Designing a minibinder against a Carnobacterium DUF1697 protein

The target is a DUF1697 domain-containing protein from Carnobacterium, possibly just one domain of it.

Target sequence: MESYVVLLRGINVGKNHLLAMSDLKKLLESLNFTQVTTYIRSGNVVMVGKKMDTVALAQEIQLKLSQLAGFLIPIVIYTGSEFKEIVEKNLSIASRLRDDQQLILAYQQEEIVDIEALTLSNDVESGWIVKKAVCMQITGPQLESKLLKDYQKLFKQNDWTLRNWNTSLKLVELIKALDTR

The starting binder is a helical miniprotein of 73 residues: QKKKELEKQILQEALTDFSNGGKESYVELYKEGGKKALLEFFKKSLSDIDPDDFDVDVVVNGFYDEAIKKEFQ

Predicted starting complex, target first:
């Protein structure tokens, strides 16, 4: 058995694209996943299932979930071990953040990312890559971040989904509680 | 304190969603029904969370102040 993290994009934002977490859970259970746990409305899931290729799994779940919801829901799926490794590689940086700083991670399904387009660091904000994720240290209000604004252009084209640090840490906690035996 | 932490996490996720493609939809929602429409939407989209575990008004007020208000300045 294998643990998985599923990250949905573009649900429950404004008046459009509503999806109840209970309906998401029921769909995944109907596909023979177990220990399905959702976290907050943005569509964060941990679950247990048989070992499968995550690219193929993401395509299958995205199709079925989009059919259920009536609109396209892009998703990213990692194994629990890969997601945990990505997040935990940021623990040292996270421990040194000032009160006006935070980490935001951009998760993607495929490995093809133009790394030179992602080197937009400055005196106050930095970006780097851990496996398939782009990690960002931003300063000040999130919606005023120049680095985040610059990366948003890339993220729309690459089907990335953003999660803040606290959500990423919570998902690692939930993965550690799963029983994959 | 657990309640305040959950409120902070919900707010930060909403701000992340706003910056990750949700801006136009939230701005349109506000134009149609103001802060009341935001409140109703947050209640509906958070209906799976126990209402005793967080104050939805605190979250909506924070979201208005940090995201929506600035779009109409």
């Amino acid at each position: 058995m294998e643990s998985y993290v599923v990250l949905l994009r573009g649900i429950n934002v404004g008046k459009n694209h509503l999806l109840a977490m209970s309906d998401l859970k029921k769909l995944l259970e109907s596909l023979n996943f177990t220990q399905v746990t959702t976290y907050i409305r943005s569509g964060n899931v941990v679950m247990v299932g048989k070992k499968m290729d995550t690219v193929a799994l993401a395509q299958e779940i995205q199709l079925k979930l989009s059919q259920l919801a009536g609109f396209l829901i892009p998703i990213v799926i990692y194994t629990g071990s890969e997601f945990k490794e990505i997040v935990e590689k940021n623990l040292s940086i996270a421990s040194r953040l000032r009160d006006d700083q935070q980490l935001i991670l951009a998760y993607q399904q495929e490995e093809i990312v133009d790394i030179e387009a992602l080197t937009l660091s400055n005196d106050v904000e930095s970006g780097w890559i851990v496996k398939k994720a782009v990690c960002m240290q931003i300063t000040g209000p999130q919606l005023e971040s120049k680095l985040l604004k610059d990366y948003q252009k890339l993220f729309k084209q690459n089907d990335w989904t953003l999660r803040n640090w606290n959500t990423s840490l919570k998902l690692v906690e939930l993965i550690k509680a799963l029983d994959t035996r | 304190q657990k309640k305040k932490e959950l409120e902070k996490q919900i707010l930060q996720e909403a701000l992340t969603d706003f910056s990750n493609g949700g801006k136009e939809s939230y701005v349109e929602l506000y134009k149609e029904g103001g802060k009341k429409a935001l409140l109703e939407f947050f209640k509906k989209s958070l209906s799976d969370i126990d209402p005793d575990d967080f104050d939805v008004d605190v979250v909506v007020n924070g979201f208005y102040d940090e995201a929506i208000k600035k779009e109409f300045q």

The site combines strands, helices and loops. The binder's first helix lies against target Ile40, Ser42, Leu143 and Leu162, while its second and third meet target Arg41 and the loop from Asn12 to Leu18. All structures and binding changes here are computed, and none is confirmed by measurement. Substitutions are always in the binder, and each mutant is built on the running best and compared with it.

1. Problem: If N20D+S47D+D48N is introduced, what happens to binding? Solution: Predicted binding increases, making this the running best. Binder Asp20 keeps asparagine's packing on target Leu162, adding a hydrogen bond to its backbone and a salt bridge with target Arg9. Binder Asn48 trades a bond to the target's Met21 backbone for bonds to Thr38 and the Ile40 backbone, while binder Asp47 only grazes the surface. The new polar pairings plausibly help, though no substitution can be credited alone.

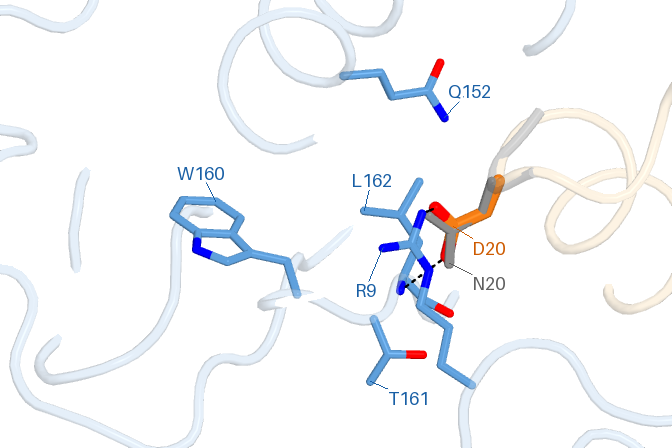
N20D near target Arg9 and Leu162, with the old side chain gray, the new one orange and target residues blue. These views use one predicted model apiece and draw its polar contacts as dashes; only those that persist from model to model count as bonds in the text.

2. Problem: True or false: I10M+E13F would favor binding. Solution: False; it is predicted to disfavor binding strongly. Binder Met10 loses isoleucine's packing on target Ile40. Binder Phe13 still rests on target Ile40 and Ser42, but its ring cannot replace glutamate's hydrogen bonds to Ser42, Asn44 and the nearby backbone.

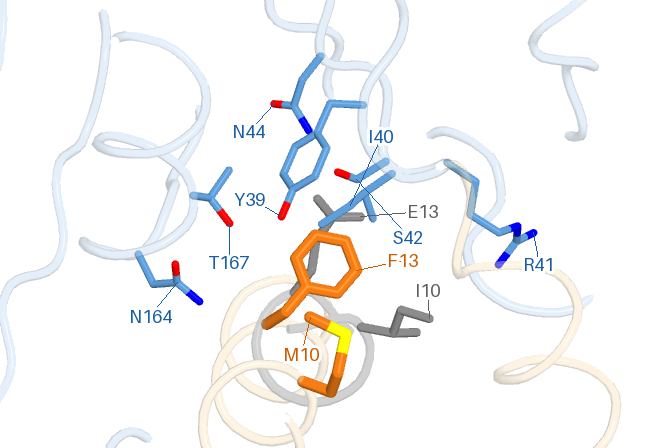
E13F and I10M with target Ile40, Ser42 and Asn44.

3. Problem: Does L29F+K44R compromise binding? Solution: Yes, severely, in the prediction. Binder Phe29 packs on target Gly14 and Lys15, which leucine only brushed, while binder Arg44 loosens lysine's contact with target Leu18. These modest changes do not explain so large a drop.

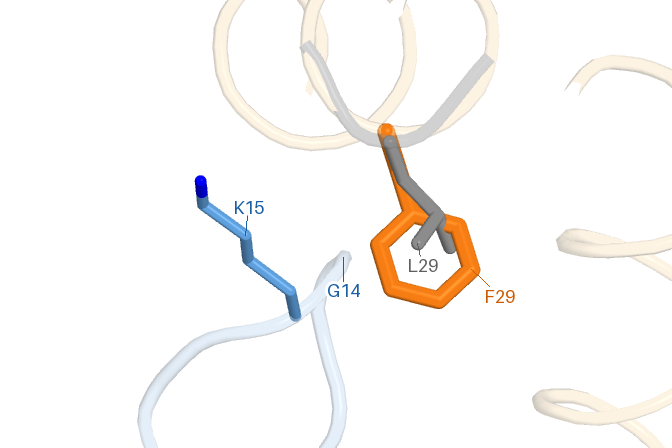
L29F beside target Gly14 and Lys15.

4. Problem: Does E13P+L29F+L46K improve or worsen binding? Solution: It greatly worsens predicted binding, and the mutant cannot be placed reliably. Proline may distort the first helix besides removing binder Glu13's hydrogen bonds. Lysine puts a positive charge where binder Leu46 packed on target Ile40 and Arg41, which could add repulsion.

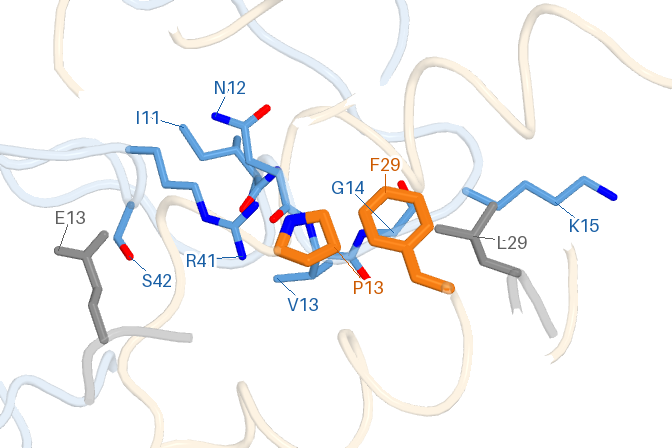
E13P and L29F overlaid on the earlier design's pose, near target Gly14, Lys15, Arg41 and Ser42.

5. Problem: Does S25P+Y26F improve binding, or is it a liability? Solution: It improves predicted binding and becomes the running best. Binder Pro25 packs on target Val13, whereas serine touched Gly14. Binder Phe26 gives up tyrosine's hydrogen bonds to target Asn12 and Arg41, but keeps packing on Val13 and pairs with it backbone to backbone. A nonpolar surface probably suits this valine.

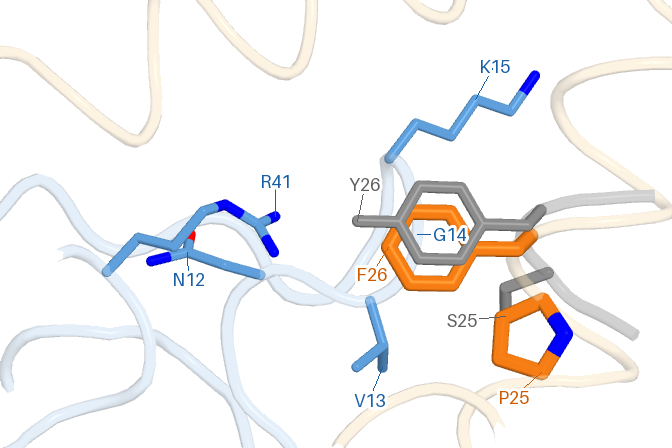
Y26F and S25P around target Asn12, Val13, Gly14 and Arg41.

6. Problem: Is L15H+P25Q+L46F enhancing, neutral or detrimental to affinity? Solution: It is predicted to be highly detrimental. Binder His15 adds packing on target Leu143, and binder Gln25 still touches target Val13. However, binder Phe46 loses leucine's contact with target Arg41, and binder Glu13 loses its bonds to the target backbone. The bulkier ring may unsettle this patch.

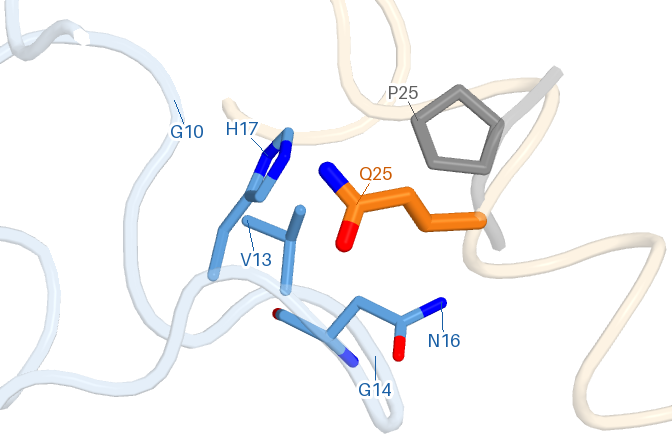
P25Q beside target Val13 and Gly14.

7. Problem: What happens to binding with Q12L+E13Q+N48V? Solution: Predicted binding decreases sharply. Binder position 12 remains peripheral. Uncharged binder Gln13 leaves target Ser42 and Asn44 for Arg163 and Asn164. Binder Val48 keeps its contact with target Met21 but loses asparagine's bonds to Thr38 and Ile40. Losing these polar anchors is a likely cost.

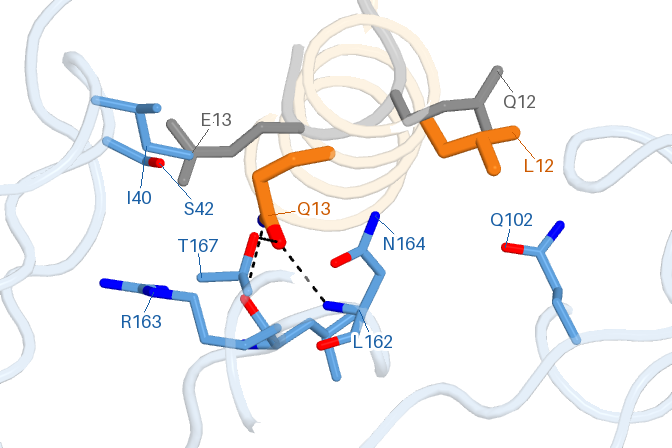
E13Q and Q12L with target Ser42, Gln102, Arg163 and Asn164.

8. Problem: True or false: L15Q+E32M would favor binding. Solution: False; predicted binding is far weaker, and no trustworthy binding arrangement emerges. Methionine cannot keep binder Glu32's salt bridge with target Lys15. Binder Leu15 bonded to target Gln142 through its backbone, so glutamine's part in the result is unclear.

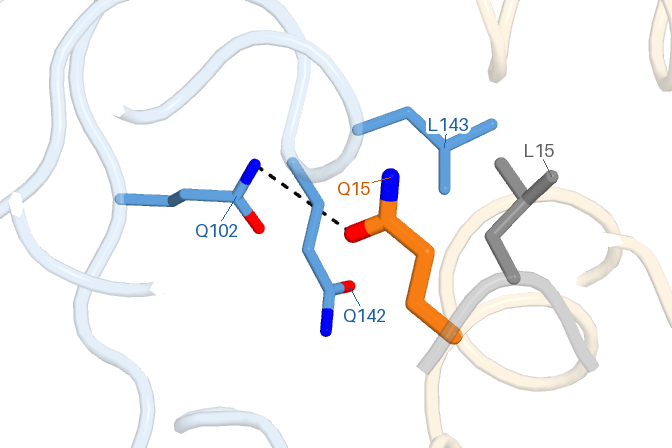
L15Q near target Gln142 and Leu143.

9. Problem: Does E13I+D17E+L29F compromise binding? Solution: Yes, the predicted loss is large. Binder Ile13 sheds glutamate's hydrogen bonds, and binder Glu17 takes over those to target Ser42, Asn44 and Thr167, swapping its salt bridge from Arg41 to Arg163. Binder Phe29 touches target Gly14. The binder shifts, losing packing on target Leu143, so relocating the acid apparently does not compensate.

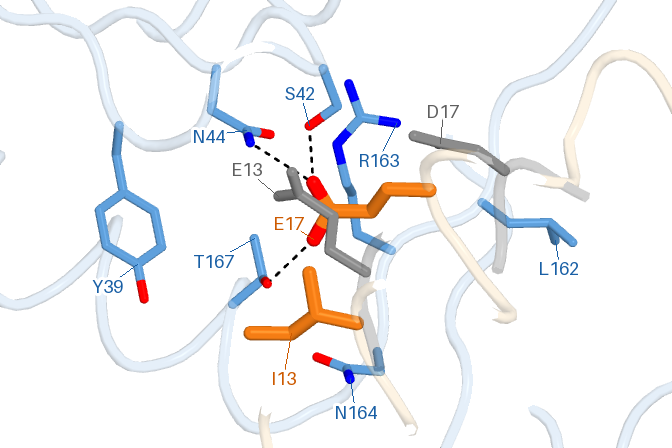
D17E and E13I with target Ser42, Asn44, Arg163 and Thr167.

10. Problem: Can you tell whether D20E+F41K improves or worsens binding? Solution: It markedly worsens predicted binding. Binder Glu20 keeps aspartate's partners and adds target Thr161. Binder Lys41 retains most of phenylalanine's packing and bonds to the target backbone at Gly14 and His17. Binder Phe26 loses its backbone bond to target Val13, but the contacts otherwise offer little explanation.

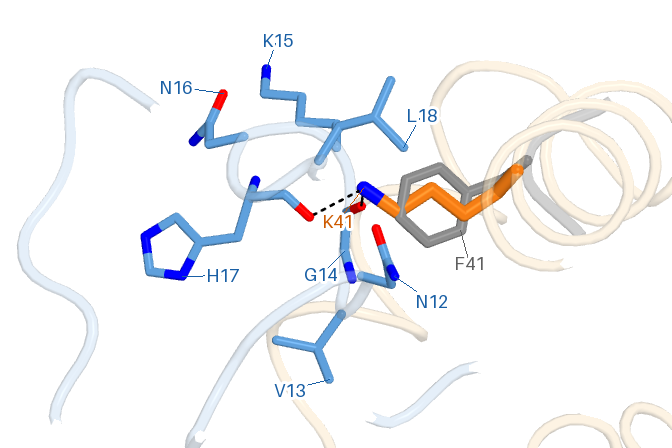
F41K beside the target loop from Asn12 to Leu18.

11. Problem: Is D20E+D47T an improvement or a liability? Solution: It is a serious predicted liability. Binder Glu20 again adds target Thr161, and the backbone bond to target Val13 again disappears. In the running best, binder Asp47 now hydrogen bonds to target Ser22 and the Met21 backbone, while threonine makes no lasting contact. An acid probably suits the start of this target helix.

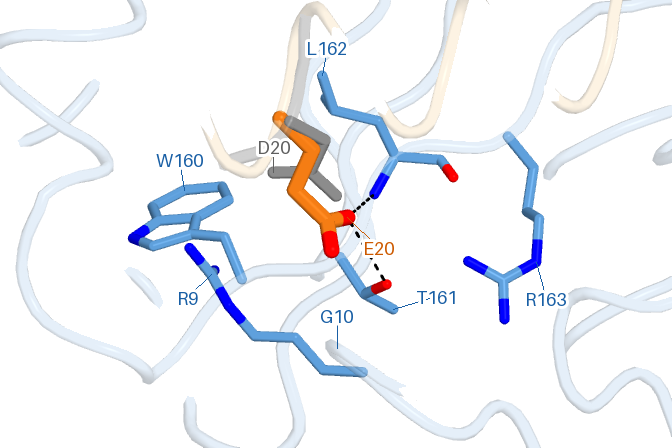
D20E with target Arg9, Thr161 and Leu162.

12. Problem: Classify F42E+E66L as enhancing, neutral or detrimental. Solution: Strongly detrimental, by prediction. Binder Glu42 replaces phenylalanine's packing on target Arg41 with a salt bridge, while binder position 66 contributes little contact either way. Backbone bonds to target Val13 and Leu162 vanish, suggesting that the ring may help hold the binder in shape.

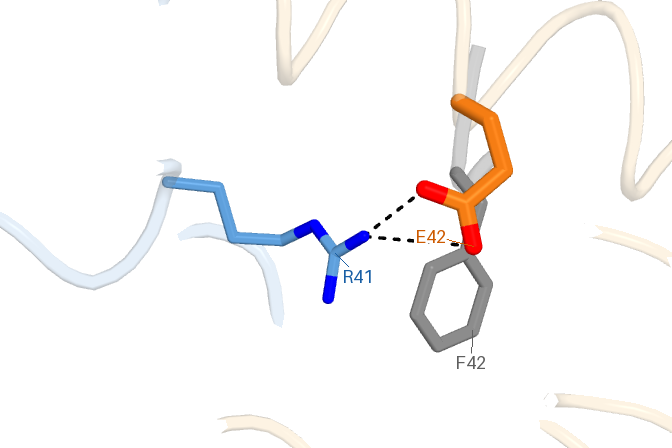
F42E beside target Arg41.

13. Problem: Suppose Q9N+E13W+D17R is introduced; what happens to binding? Solution: Predicted binding falls steeply. Binder Asn9 reaches target Asn166, and binder Trp13 keeps a bond to target Ser42 but loses Asn44 and Thr167. Binder Arg17 forfeits aspartate's salt bridge with target Arg41. Added bulk and reversed charge may explain why the binder moves.

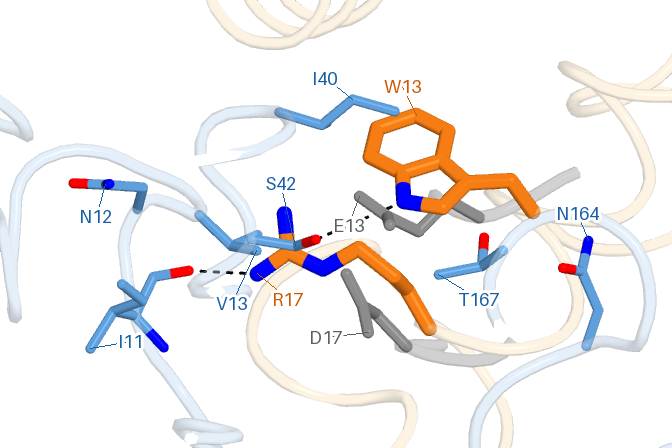
E13W and D17R near target Ile11, Ile40 and Ser42.

14. Problem: True or false: F26L+E32L would favor binding. Solution: False; it is expected to weaken binding greatly. Binder Leu26 still packs on target Val13 but lacks the backbone bond, and binder Leu32 loses the salt bridge with target Lys15. Both losses plausibly loosen the hold on this loop.

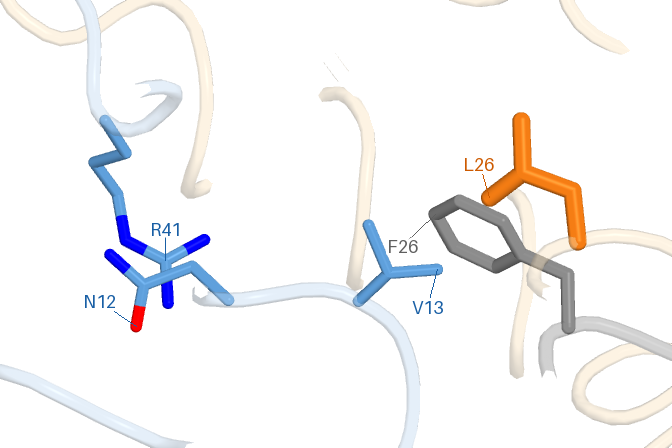
F26L with target Asn12, Val13 and Arg41.

15. Problem: Does E13D+F41N compromise binding? Solution: No, it is a predicted improvement and becomes the running best. Binder Asp13 keeps target Ile40 and the Ser42 side-chain bond, giving up glutamate's other bonds. Binder Asn41 exchanges broad ring packing for hydrogen bonds to target Arg41 and the backbone of Asn12 and Gly14. A small amide may suit this exposed backbone, though neither substitution is tested alone.

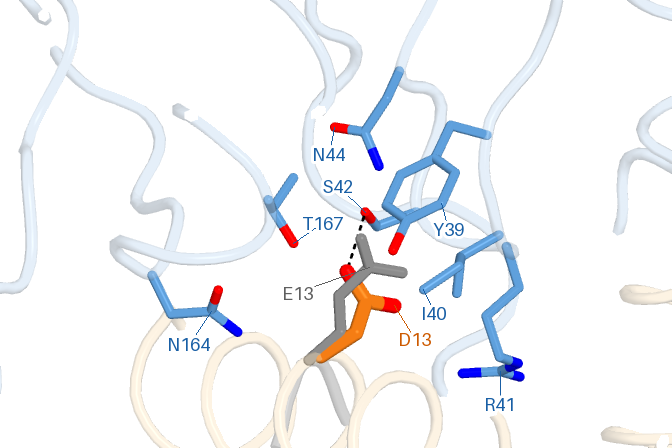
E13D with target Ile40, Ser42 and Asn44.

16. Problem: Does F26Y+S45K improve or worsen binding? Solution: It worsens predicted binding considerably. Binder Tyr26 packs on target Val13 without the backbone bond. Binder Lys45 loses serine's hydrogen bond to target Arg41 and its packing on Asn12, and binder Asn41 also lets go of Asn12. A long cation beside arginine is probably unwelcome.

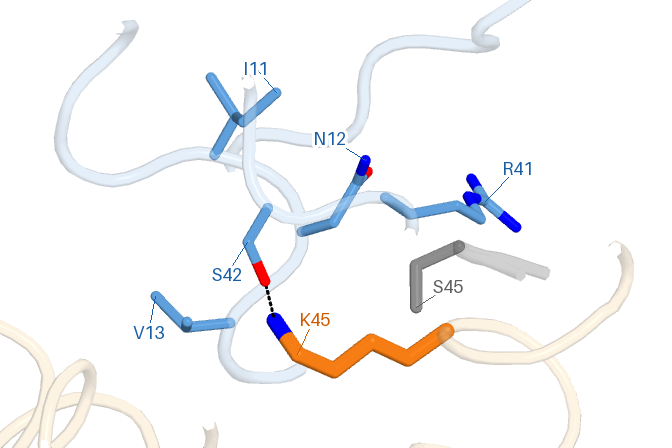
S45K near target Asn12 and Arg41.

17. Problem: Does I10T+Q12R+D20E improve binding, or is it a liability? Solution: It is a major predicted liability. Binder Thr10 surrenders most of isoleucine's contact with target Ile40, and binder Arg12 stays peripheral. Binder Glu20 once more adds target Thr161, so the drop may reflect lost packing or a poorer fit of the longer acid.

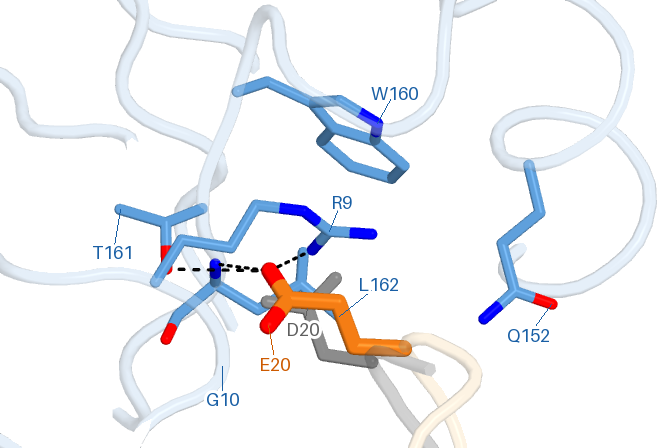
D20E among target Arg9, Thr161 and Leu162.

The best design overall is mutant 15, predicted to bind far better than the start. It carries E13D+N20D+S25P+Y26F+F41N+S47D+D48N.

Final sequence: QKKKELEKQILQDALTDFSDGGKEPFVELYKEGGKKALLENFKKSLDNIDPDDFDVDVVVNGFYDEAIKKEFQ

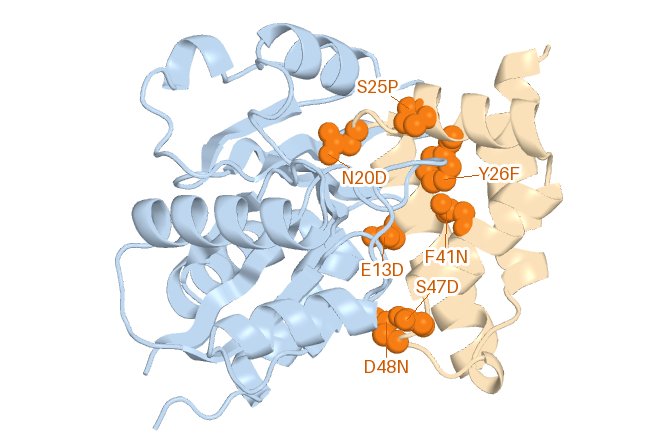
The final complex, with the target pale blue, the binder pale orange and side chains that differ from the start as orange spheres.

What does this target want from a binder? The predictions favor short polar side chains at its polar sites: binder Asp13 at target Ser42, Asp20 at target Arg9, Asp47 at target Met21 and Ser22, and Asn48 at target Thr38. Binder Asn41 and Ser45 engage target Asn12 and Arg41, and binder Glu32 pairs with target Lys15. Nonpolar support comes from binder Pro25 and Phe26 on target Val13, binder Ile10 and Leu46 on target Ile40, and binder Phe42 on target Arg41.

The predictions disfavor mutants that remove the acid at binder position 13 or 32, lengthen Asp20, put phenylalanine at 29, or bring positive charge near target Arg41. Because substitutions always come in groups, these preferences are inferences, and extra contacts alone do not ensure better predicted binding.